Antibody edits against the ribonuclease VapC from Chloroflexota: a trial-by-trial review

Target, ribonuclease VapC: MPNGTPQILVDASYLVALGYPRDRNHEKAKAFTATHETGLLIPDVVLVEAIYNLQRLGGTAAMVRFSNLLAAQTPQFVALSVVDFARAVALMDRYRDAELDFVDCCLTALAERLNITHICTFDRRDFAMIRPLHAEYFDLLP
Starting antibody, heavy and light variable domains: VH: EVQLQQSGAELVKPGASVKLSCTASGFTITNVFIHWVKQRPEQGLEWIGRIITYNGDTKYDPKFQGKATITADTSSNSAYLQLSSLTSEDTAVYYCSRIFFLIGTSYWGQGTLVTVSA VL: DIQMTQSPSSLSASLGGKVTITCKASQDVLLVLAWYQHKPGKGPRLLIHYSSLLPPGIPSRFSGSGSGRDYSFSISNLEPEDIATYYCLQNYQEVTFGGGTKLEIK

In silico complex, binder last:
Amino acid sequence: MPNGTPQILVDASYLVALGYPRDRNHEKAKAFTATHETGLLIPDVVLVEAIYNLQRLGGTAAMVRFSNLLAAQTPQFVALSVVDFARAVALMDRYRDAELDFVDCCLTALAERLNITHICTFDRRDFAMIRPLHAEYFDLLP
Amino acid sequence: EVQLQQSGAELVKPGASVKLSCTASGFTITNVFIHWVKQRPEQGLEWIGRIITYNGDTKYDPKFQGKATITADTSSNSAYLQLSSLTSEDTAVYYCSRIFFLIGTSYWGQGTLVTVSA
Amino acid sequence: DIQMTQSPSSLSASLGGKVTITCKASQDVLLVLAWYQHKPGKGPRLLIHYSSLLPPGIPSRFSGSGSGRDYSFSISNLEPEDIATYYCLQNYQEVTFGGGTKLEIK
């Protein structure tokens, strides 16, 4: 296992599934997290989307609970760079017919820059169609 | 099923060192937290420290800094606690555990008794 | 560097009764607090996490509440198997246990 940098990027669908017990993927998210308590990299743009959705679905109490428990577990965050932003916009234009959202394209740009091929997501359709520059396709988890 | 199996009881002399093991079954330790906890006779539970097995990062309670060393070996699926310069104050039961409250995880080993006696 | 003050250190109660144990933290622990049951010869058992959440399989006669620095744990309808020592645990900054409460049932 490489030291330092996690090799799995997560998206908002995974975090929402983990933090919202009524999500249809909640049990799958818990089962995956039970073997991956660490080693996950969370983009800042993903946090914004996940926290917004947790508050909308479960109210402020659910959002605060998830956030307090996550922060207590030494999470690893990564920030979007200007280069990542420019690449994400290019991806949005390239895949304009699929109408991929900005956060998915940011994840792809980050994965390319960091040389990461594993994406932890329940939004498989969008990521299955993306052909990143550094690999033939993403390996989707769980 | 998920289990943490700890090594057997130790009888050691003051000034020596001892290394306790904690072996996982039902999961691999590659991406988890492993904690170590001490309980002296007739005393409460004390947190010693933890390791993030993915990268080997450790944190210790200040009382155990320099006394305890926590390591992990993914090839043997095990974590270890080494105690140095043993004194009678180190006579205790030592537990390893998996604690991760984001999903409510709590698994504990059976404990290992260390007795420090001249 | 968080200290947890647990009260009382021991207590005795009747079968079917109710007991309440408290923990006070030296600083706000943001609800990241758990309660454990510990019996001789076994590892501790998680009863409550995040102040008030019961893991699957924990009977509802166990309950927890509190916020900030002040937390409470209660057992109702006491049963003989509840004879144990109970600990609070904060996980806001790493881990600190309370001093424990020995429960006897007469």

Everything said here about structure and binding was computed by a structure prediction model, not measured, and real binding may differ. Residues are numbered sequentially along each chain.

Trial 1. The edit was heavy Phe100 to Thr, in the third heavy-chain loop (CDR-H3). In the starting antibody, which served as the first parent sequence, the Phe100 ring lay against Thr33, Glu37 and Gln73 of the target. The variant was predicted to bind far more weakly, and the parent sequence was kept. The model found no dependable position for Thr100. A likely reason is size: Thr is small and has no aromatic ring, so it probably could not cover the surface that Phe100 had covered.

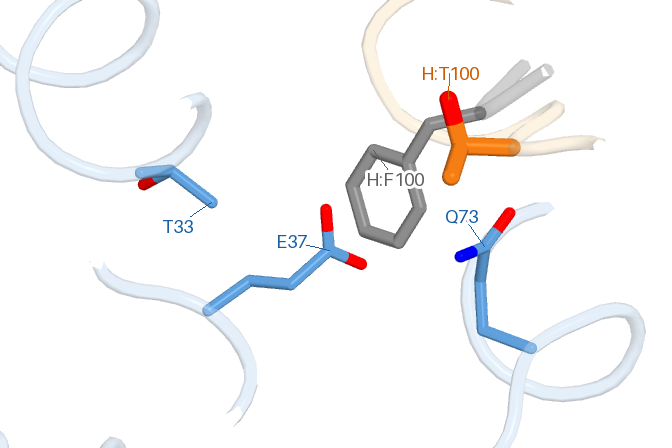
Close-up of heavy Phe100 to Thr, with the old side chain in gray, the new one in orange and target residues Thr33, Glu37 and Gln73 in blue. Throughout, dashed lines are the polar contacts of just the one model drawn; some don't hold up in repeat predictions, and the text doesn't count them.

Trial 2. Here the edit was heavy Tyr54 to Met, in CDR-H2. Tyr54 had rested on target Thr5, Pro6 and Gly39, and its side chain had hydrogen-bonded to the backbone of Thr5. The new version was predicted to bind more tightly and became the parent sequence. Met54 sat against target Thr38 and Gly39, while its backbone hydrogen-bonded to Asn3. Some neighboring contacts disappeared, among them a backbone hydrogen bond from heavy Asn31 to Thr38. The contacts therefore do not clearly account for the gain.

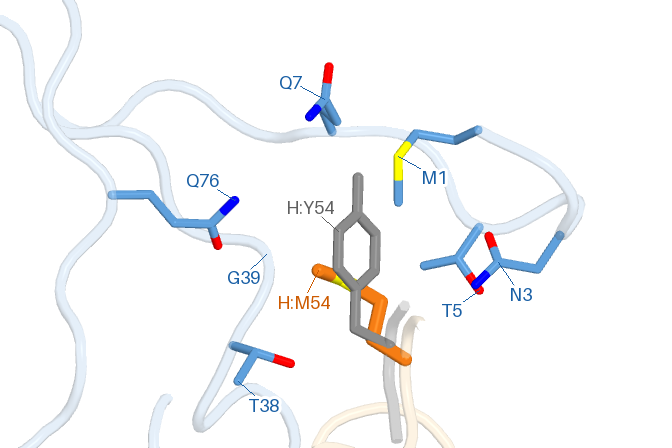
Close-up of heavy Tyr54 to Met, with target residues Asn3, Thr5, Thr38 and Gly39 among those drawn.

Trial 3. Two edits were made together: heavy Phe33 to Ile in CDR-H1 and heavy Leu102 to Ala in CDR-H3. Phe33 had packed against target Glu37 and Thr38, with its backbone hydrogen-bonded to Glu37. Leu102 had been buried among Leu18, Phe66, Leu69 and Leu70 of the target. The pair was predicted to bind far more weakly, so the parent sequence stood. Ile33 kept the backbone hydrogen bond and the packing on Thr38, whereas Ala102 made only slight contact with Leu69 and Gln73. Losing greasy bulk at 102 probably hurt, but the trial cannot separate the two edits.

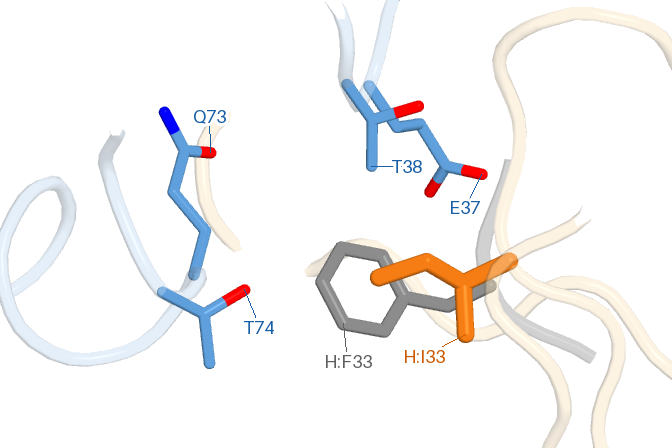
Close-up of heavy Phe33 to Ile, with target residues Glu37, Thr38, Gln73 and Thr74.

Trial 4. Heavy Ile103, also in CDR-H3, was changed to Met. The Ile side chain had nestled against target Lys30, Thr33 and Ala34. With Met there, the antibody was predicted to bind far more weakly, and the edit was dropped. The model could not place Met103 reliably. Met is about as greasy as Ile but longer and more flexible, so the difficulty may lie in shape rather than polarity.

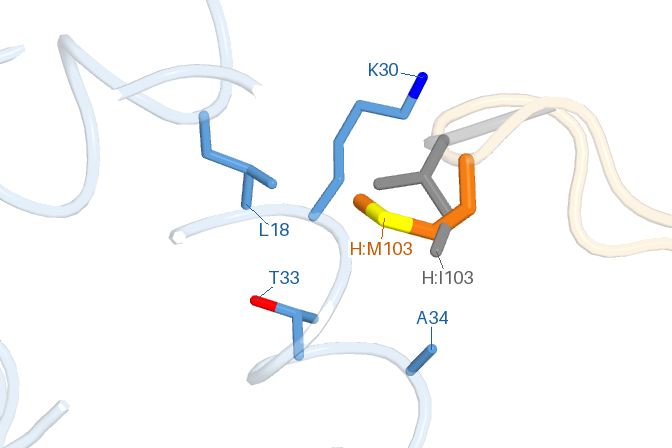
Close-up of heavy Ile103 to Met, with target residues Leu18, Lys30, Thr33 and Ala34.

Trial 5. The edit was heavy Asn31 to Lys, in CDR-H1. Asn31 had packed on target His36, and its backbone had paired by hydrogen bonds with the backbones of Glu37 and Thr38. The prediction was for far weaker binding, and the parent sequence was unchanged. Yet Lys31 kept that packing and that backbone pairing, and neighboring Val32 even gained contact with target Thr35. Nothing in the contacts explains the size of the drop.

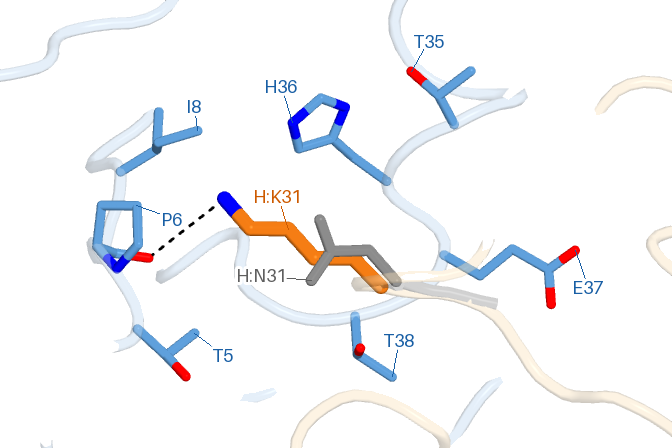
Close-up of heavy Asn31 to Lys, with target residues His36, Glu37 and Thr38 among those drawn.

Trial 6. Two heavy-chain edits came together: Phe33 to Asn and Met54 to Asn. Phe33 had packed on target Glu37 and Thr38 and hydrogen-bonded to Glu37 through its backbone; Met54 had packed on Thr38 and Gly39, its backbone bonded to Asn3. This double variant was predicted to bind far more weakly and was not carried forward. Asn33 kept the backbone bond and added a hydrogen bond to Glu37, but no longer packed on Thr38. Asn54 only grazed Thr5 and Thr38. Swapping two large, mostly greasy side chains for small polar ones probably cost more packing than the added bond repaid, though the share due to each edit is unknown.

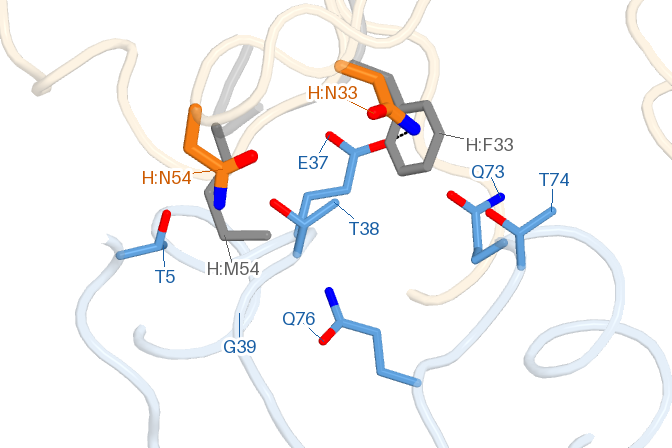
Close-up of heavy Met54 to Asn and Phe33 to Asn, with target residues Thr5, Glu37, Thr38 and Gly39 among those drawn.

Trial 7. This trial paired heavy Phe100 to Arg with light Leu53 to Ile, the latter in CDR-L2. In the parent sequence Phe100 lay on target Glu37 and Gln73, while light Leu53 made only marginal contact with Arg65. Together the edits were predicted to weaken binding greatly, and neither was kept. Neither new side chain was placed with confidence. Arg is charged and lacks an aromatic ring, which may suit this spot poorly even with target Glu37 nearby, but the light-chain edit was not tested apart from it.

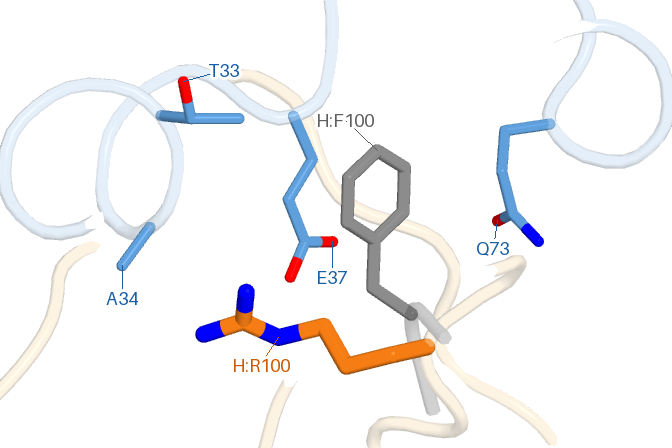
Close-up of heavy Phe100 to Arg, the variant laid onto the earlier design's pose, with target residues Thr33, Ala34, Glu37 and Gln73.

Trial 8. Heavy Gly104, toward the end of CDR-H3, was changed to Asp. Having no side chain, Gly104 had made no lasting contact with the target. The edited antibody was predicted to bind more tightly, and it became the parent sequence. Asp104 formed a salt bridge with target Lys30, and the attraction of opposite charges is the likely reason for the gain. Contacts nearby shifted as well: heavy Phe100 moved from Gln73 to Ala34, and heavy Val32 from Glu37 to Thr35.

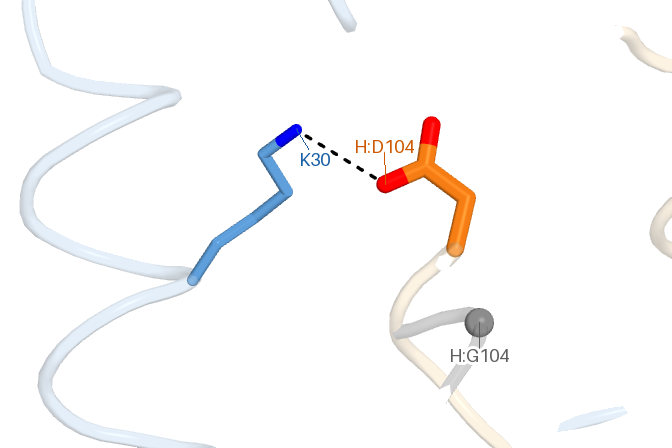
Close-up of heavy Gly104 to Asp, with target residue Lys30.

Trial 9. On the light chain, Tyr50 in CDR-L2 was changed to Phe. Tyr50 had packed on target Arg65 and Leu69 and hydrogen-bonded to Asn68. The variant was predicted to bind more weakly, so Tyr50 stayed. Phe50 still packed on Arg65 and Leu69, and on Asn68 too, but the hydrogen bond was gone. Since the two side chains differ only by a hydroxyl group, losing that polar contact is the probable cause.

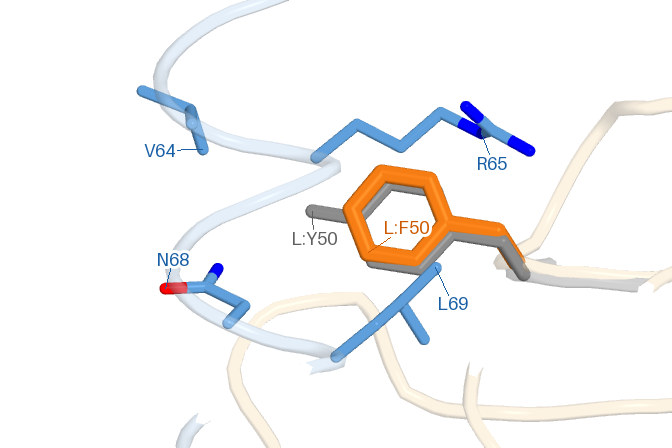
Close-up of light Tyr50 to Phe, with target residues Val64, Arg65, Asn68 and Leu69.

Trial 10. The edits were heavy Val32 to Glu, in CDR-H1, and heavy Ile103 to Tyr, in CDR-H3. Val32 had packed on target Thr35, and Ile103 on Lys30, Thr33 and Ala34. Binding was predicted to be far weaker, and the parent sequence did not change. The model settled neither Glu32 nor Tyr103 against the target. A charge in place of a small greasy group, or a bulky ring in place of Ile, could each be at fault; the trial does not say which.

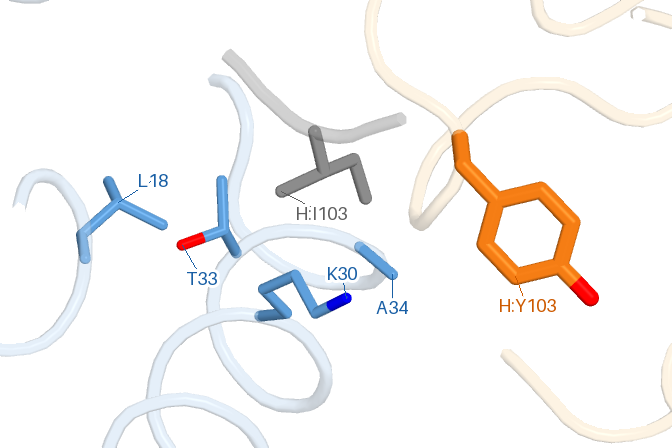
Close-up of heavy Ile103 to Tyr, the variant laid onto the earlier design's pose, with target residues Leu18, Lys30, Thr33 and Ala34.

Trial 11. Two CDR-H2 edits were combined: heavy Ile52 to Asn and heavy Met54 to Tyr, the second restoring the starting residue. Ile52 had packed on target Thr38, and Met54 on Thr38 and Gly39. The combination was predicted to bind more tightly and became the parent sequence. Asn52 packed on Thr38 and also hydrogen-bonded to it. Tyr54 spread over Pro2, Thr5, Gln7, Thr38 and Gly39, its side chain bonded to the backbones of Thr5 and Gln7 and its own backbone paired with that of Asn3. Heavy Thr30 gained a backbone bond to Asn3 as well. A broad ring with a polar tip plausibly suits this mixed surface, but the credit cannot be divided between the edits.

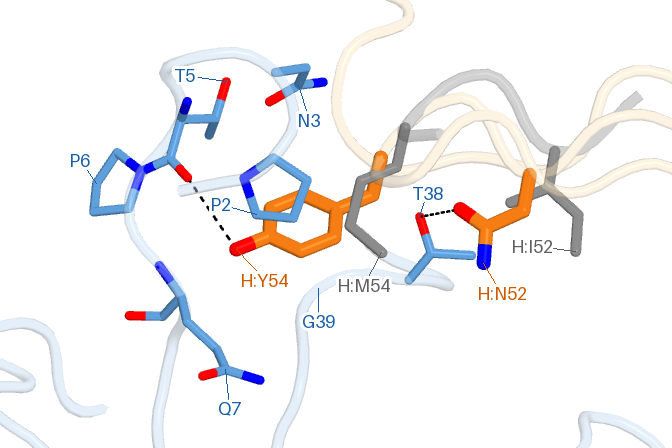
Close-up of heavy Met54 to Tyr and Ile52 to Asn, with target residues Asn3, Thr5, Gln7, Thr38 and Gly39 among those drawn.

Trial 12. In CDR-H1, heavy Thr30 was changed to Lys and heavy Val32 to Leu. Thr30 had packed on target Thr5, its backbone bonded to Asn3; Val32 had packed on Thr35, its backbone bonded to Thr38. The pair was predicted to bind more weakly and was set aside. Leu32 kept its earlier contacts and added Glu37, but Lys30 merely brushed Thr38. The backbone bonds that heavy Thr30, Thr53 and Tyr54 had made to target Asn3 were all lost. That loosening probably contributed, though the edits were not tested singly.

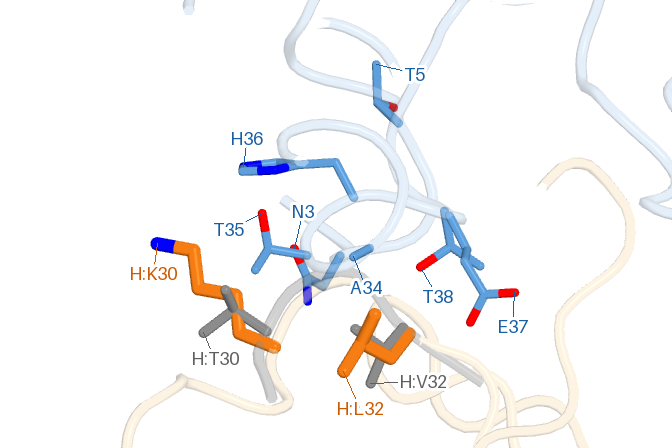
Close-up of heavy Val32 to Leu and Thr30 to Lys, with target residues Asn3, Thr5, Thr35, Glu37 and Thr38 among those drawn.

Trial 13. Heavy Asn31 was changed to Gly and heavy Tyr54 to Asn. Asn31 had packed on target His36 and bonded to Glu37 and Thr38, mostly through its backbone; Tyr54 had the wide set of contacts described in trial 11. Far weaker binding was predicted, and the parent sequence remained. Gly31 kept the backbone bonds but lost what the side chain had supplied. Asn54 retained only a hydrogen bond to the backbone of Thr5. Lost side-chain surface is the likely cause, from one position or both.

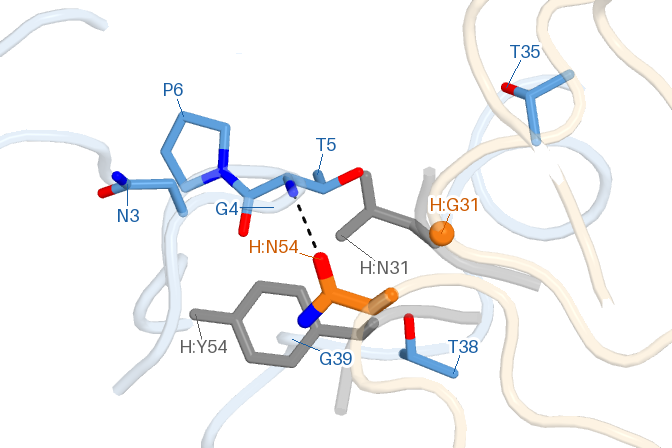
Close-up of heavy Tyr54 to Asn and Asn31 to Gly, with target residues Asn3, Thr5, Thr38 and Gly39 among those drawn.

Trial 14. Heavy Tyr54 to Arg was combined with light Val32 to Ala, in CDR-L1. Tyr54 had the same contacts as before, and light Val32 had packed on target Asn68 and Leu69. The double variant was predicted to bind far more weakly and was rejected. Arg54 kept its bonds to Asn3 and Thr5 and its packing on Thr38 and Gly39, but no longer reached Pro2 or Gln7. Light Ala32 had little more than a glancing contact with Ala72. Reduced packing at both sites may explain the result, without showing which mattered more.

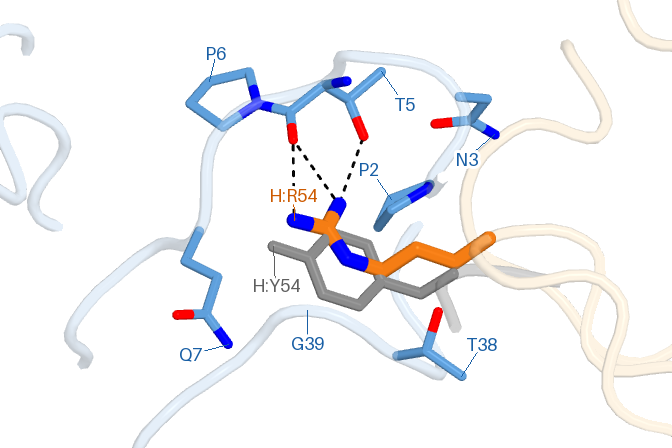
Close-up of heavy Tyr54 to Arg, with target residues Pro2, Thr5, Gln7, Thr38 and Gly39 among those drawn.

Trial 15. The edit was heavy Ile103 to Leu. Ile103 had packed on target Lys30, Thr33 and Ala34. Predicted binding was essentially unchanged, and the parent sequence kept its Ile. Leu103 packed on the same residues, as might be expected from a greasy side chain of equal size. The salt bridge between heavy Asp104 and target Lys30 did not appear in this variant, yet the prediction barely moved, which leaves some doubt about how much that bridge contributes.

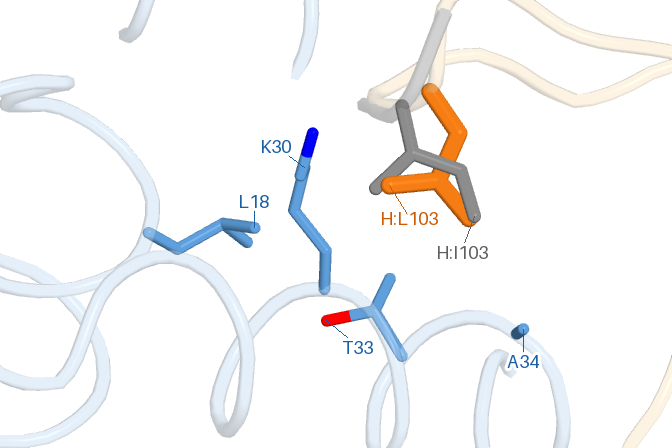
Close-up of heavy Ile103 to Leu, with target residues Leu18, Lys30, Thr33 and Ala34.

Trial 16. Light Tyr50 was changed to Ser. As in trial 9, the Tyr had packed on target Arg65 and Leu69 and bonded to Asn68. This version was predicted to bind far more weakly, and the parent sequence was retained. Ser50 still touched Arg65 but lost both Leu69 and the bond to Asn68. Ser has a hydroxyl but no ring, so the missing bulk is a probable cause.

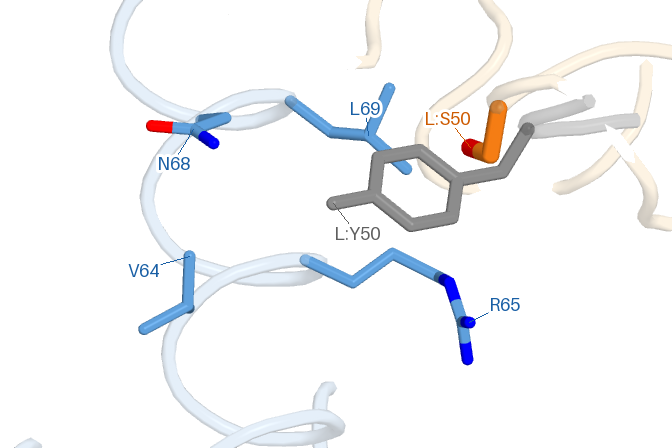
Close-up of light Tyr50 to Ser, with target residues Val64, Arg65, Asn68 and Leu69.

Trial 17. Heavy Tyr54 was changed to Ser, this time with no other edit. Tyr54 had still been spread over Pro2, Thr5, Gln7, Thr38 and Gly39, with its bonds to Asn3, Thr5 and Gln7. The variant was predicted to bind more weakly, and Tyr54 was kept. Ser54 packed on and hydrogen-bonded to Thr38 alone, and the backbone bonds from heavy Thr30 and Thr53 to Asn3 vanished. Ser is probably too small to cover this stretch of the target.

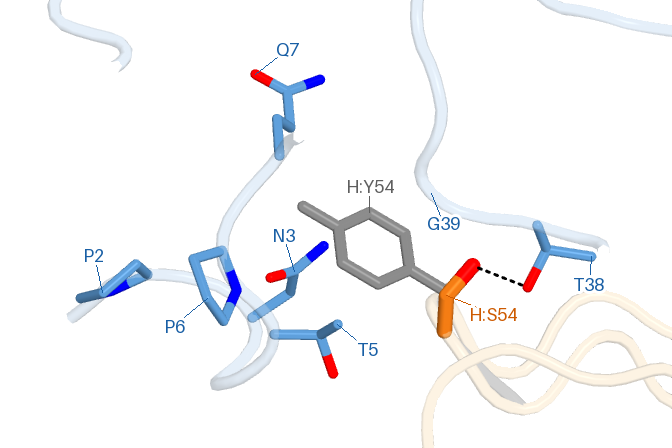
Close-up of heavy Tyr54 to Ser, with target residues Pro2, Asn3, Thr5, Gln7, Thr38 and Gly39 among those drawn.

The best design overall was the parent sequence set in trial 11. It differs from the starting antibody by heavy Ile52 to Asn and Gly104 to Asp, with Tyr54 back in place, and was predicted to bind far more tightly than the start.

Best design, heavy and light variable domains: VH: EVQLQQSGAELVKPGASVKLSCTASGFTITNVFIHWVKQRPEQGLEWIGRINTYNGDTKYDPKFQGKATITADTSSNSAYLQLSSLTSEDTAVYYCSRIFFLIDTSYWGQGTLVTVSA VL: DIQMTQSPSSLSASLGGKVTITCKASQDVLLVLAWYQHKPGKGPRLLIHYSSLLPPGIPSRFSGSGSGRDYSFSISNLEPEDIATYYCLQNYQEVTFGGGTKLEIK

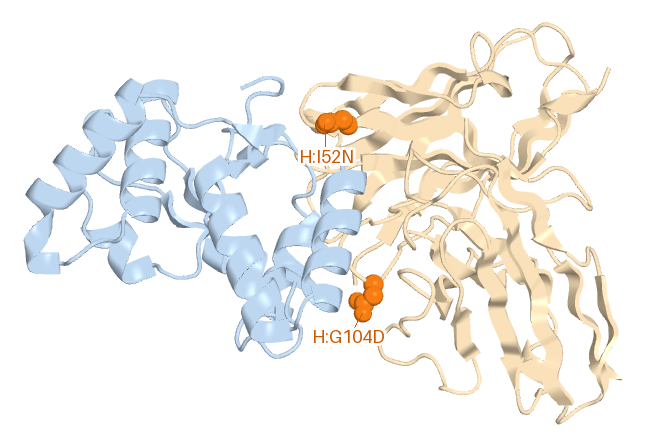
The whole final complex, with the target in pale blue, the binder in pale orange and the side chains that differ from the start as orange spheres.

What this target wants from a binder, as far as the predictions go, is a greasy CDR-H3 flanked by well-placed polar contacts. They favor Phe at heavy 100, where Thr alone did badly and Arg failed alongside another edit. At heavy 103 they favor Ile or Leu and disfavor Met; Tyr failed there only in company. Leu102 and Phe33 appear to want their greasy bulk, though neither was tested alone. Asp at heavy 104 was favored opposite target Lys30, with the doubt raised by trial 15.

Along the target's first residues, the predictions favor Tyr at heavy 54 together with Asn at 52. That preference depends on context, since Met54 beat Tyr54 while Ile held position 52. With Asn52 present, Ser54 was worse, and Asn54 and Arg54 fell further in combined edits. Asn31 is best left alone: Lys was strongly disfavored for no visible reason, and Gly failed in a pair. Thr30 and Val32 also look safest unchanged, though only paired edits speak to them.

On the light chain, position 50 favors Tyr, whose ring and hydroxyl both seem to count, since Phe was worse and Ser far worse. Light Val32 and Leu53 remain unresolved. Overall, the predictions advise against trimming large contact residues to small polar ones, and against adding charge without a clear partner on the target.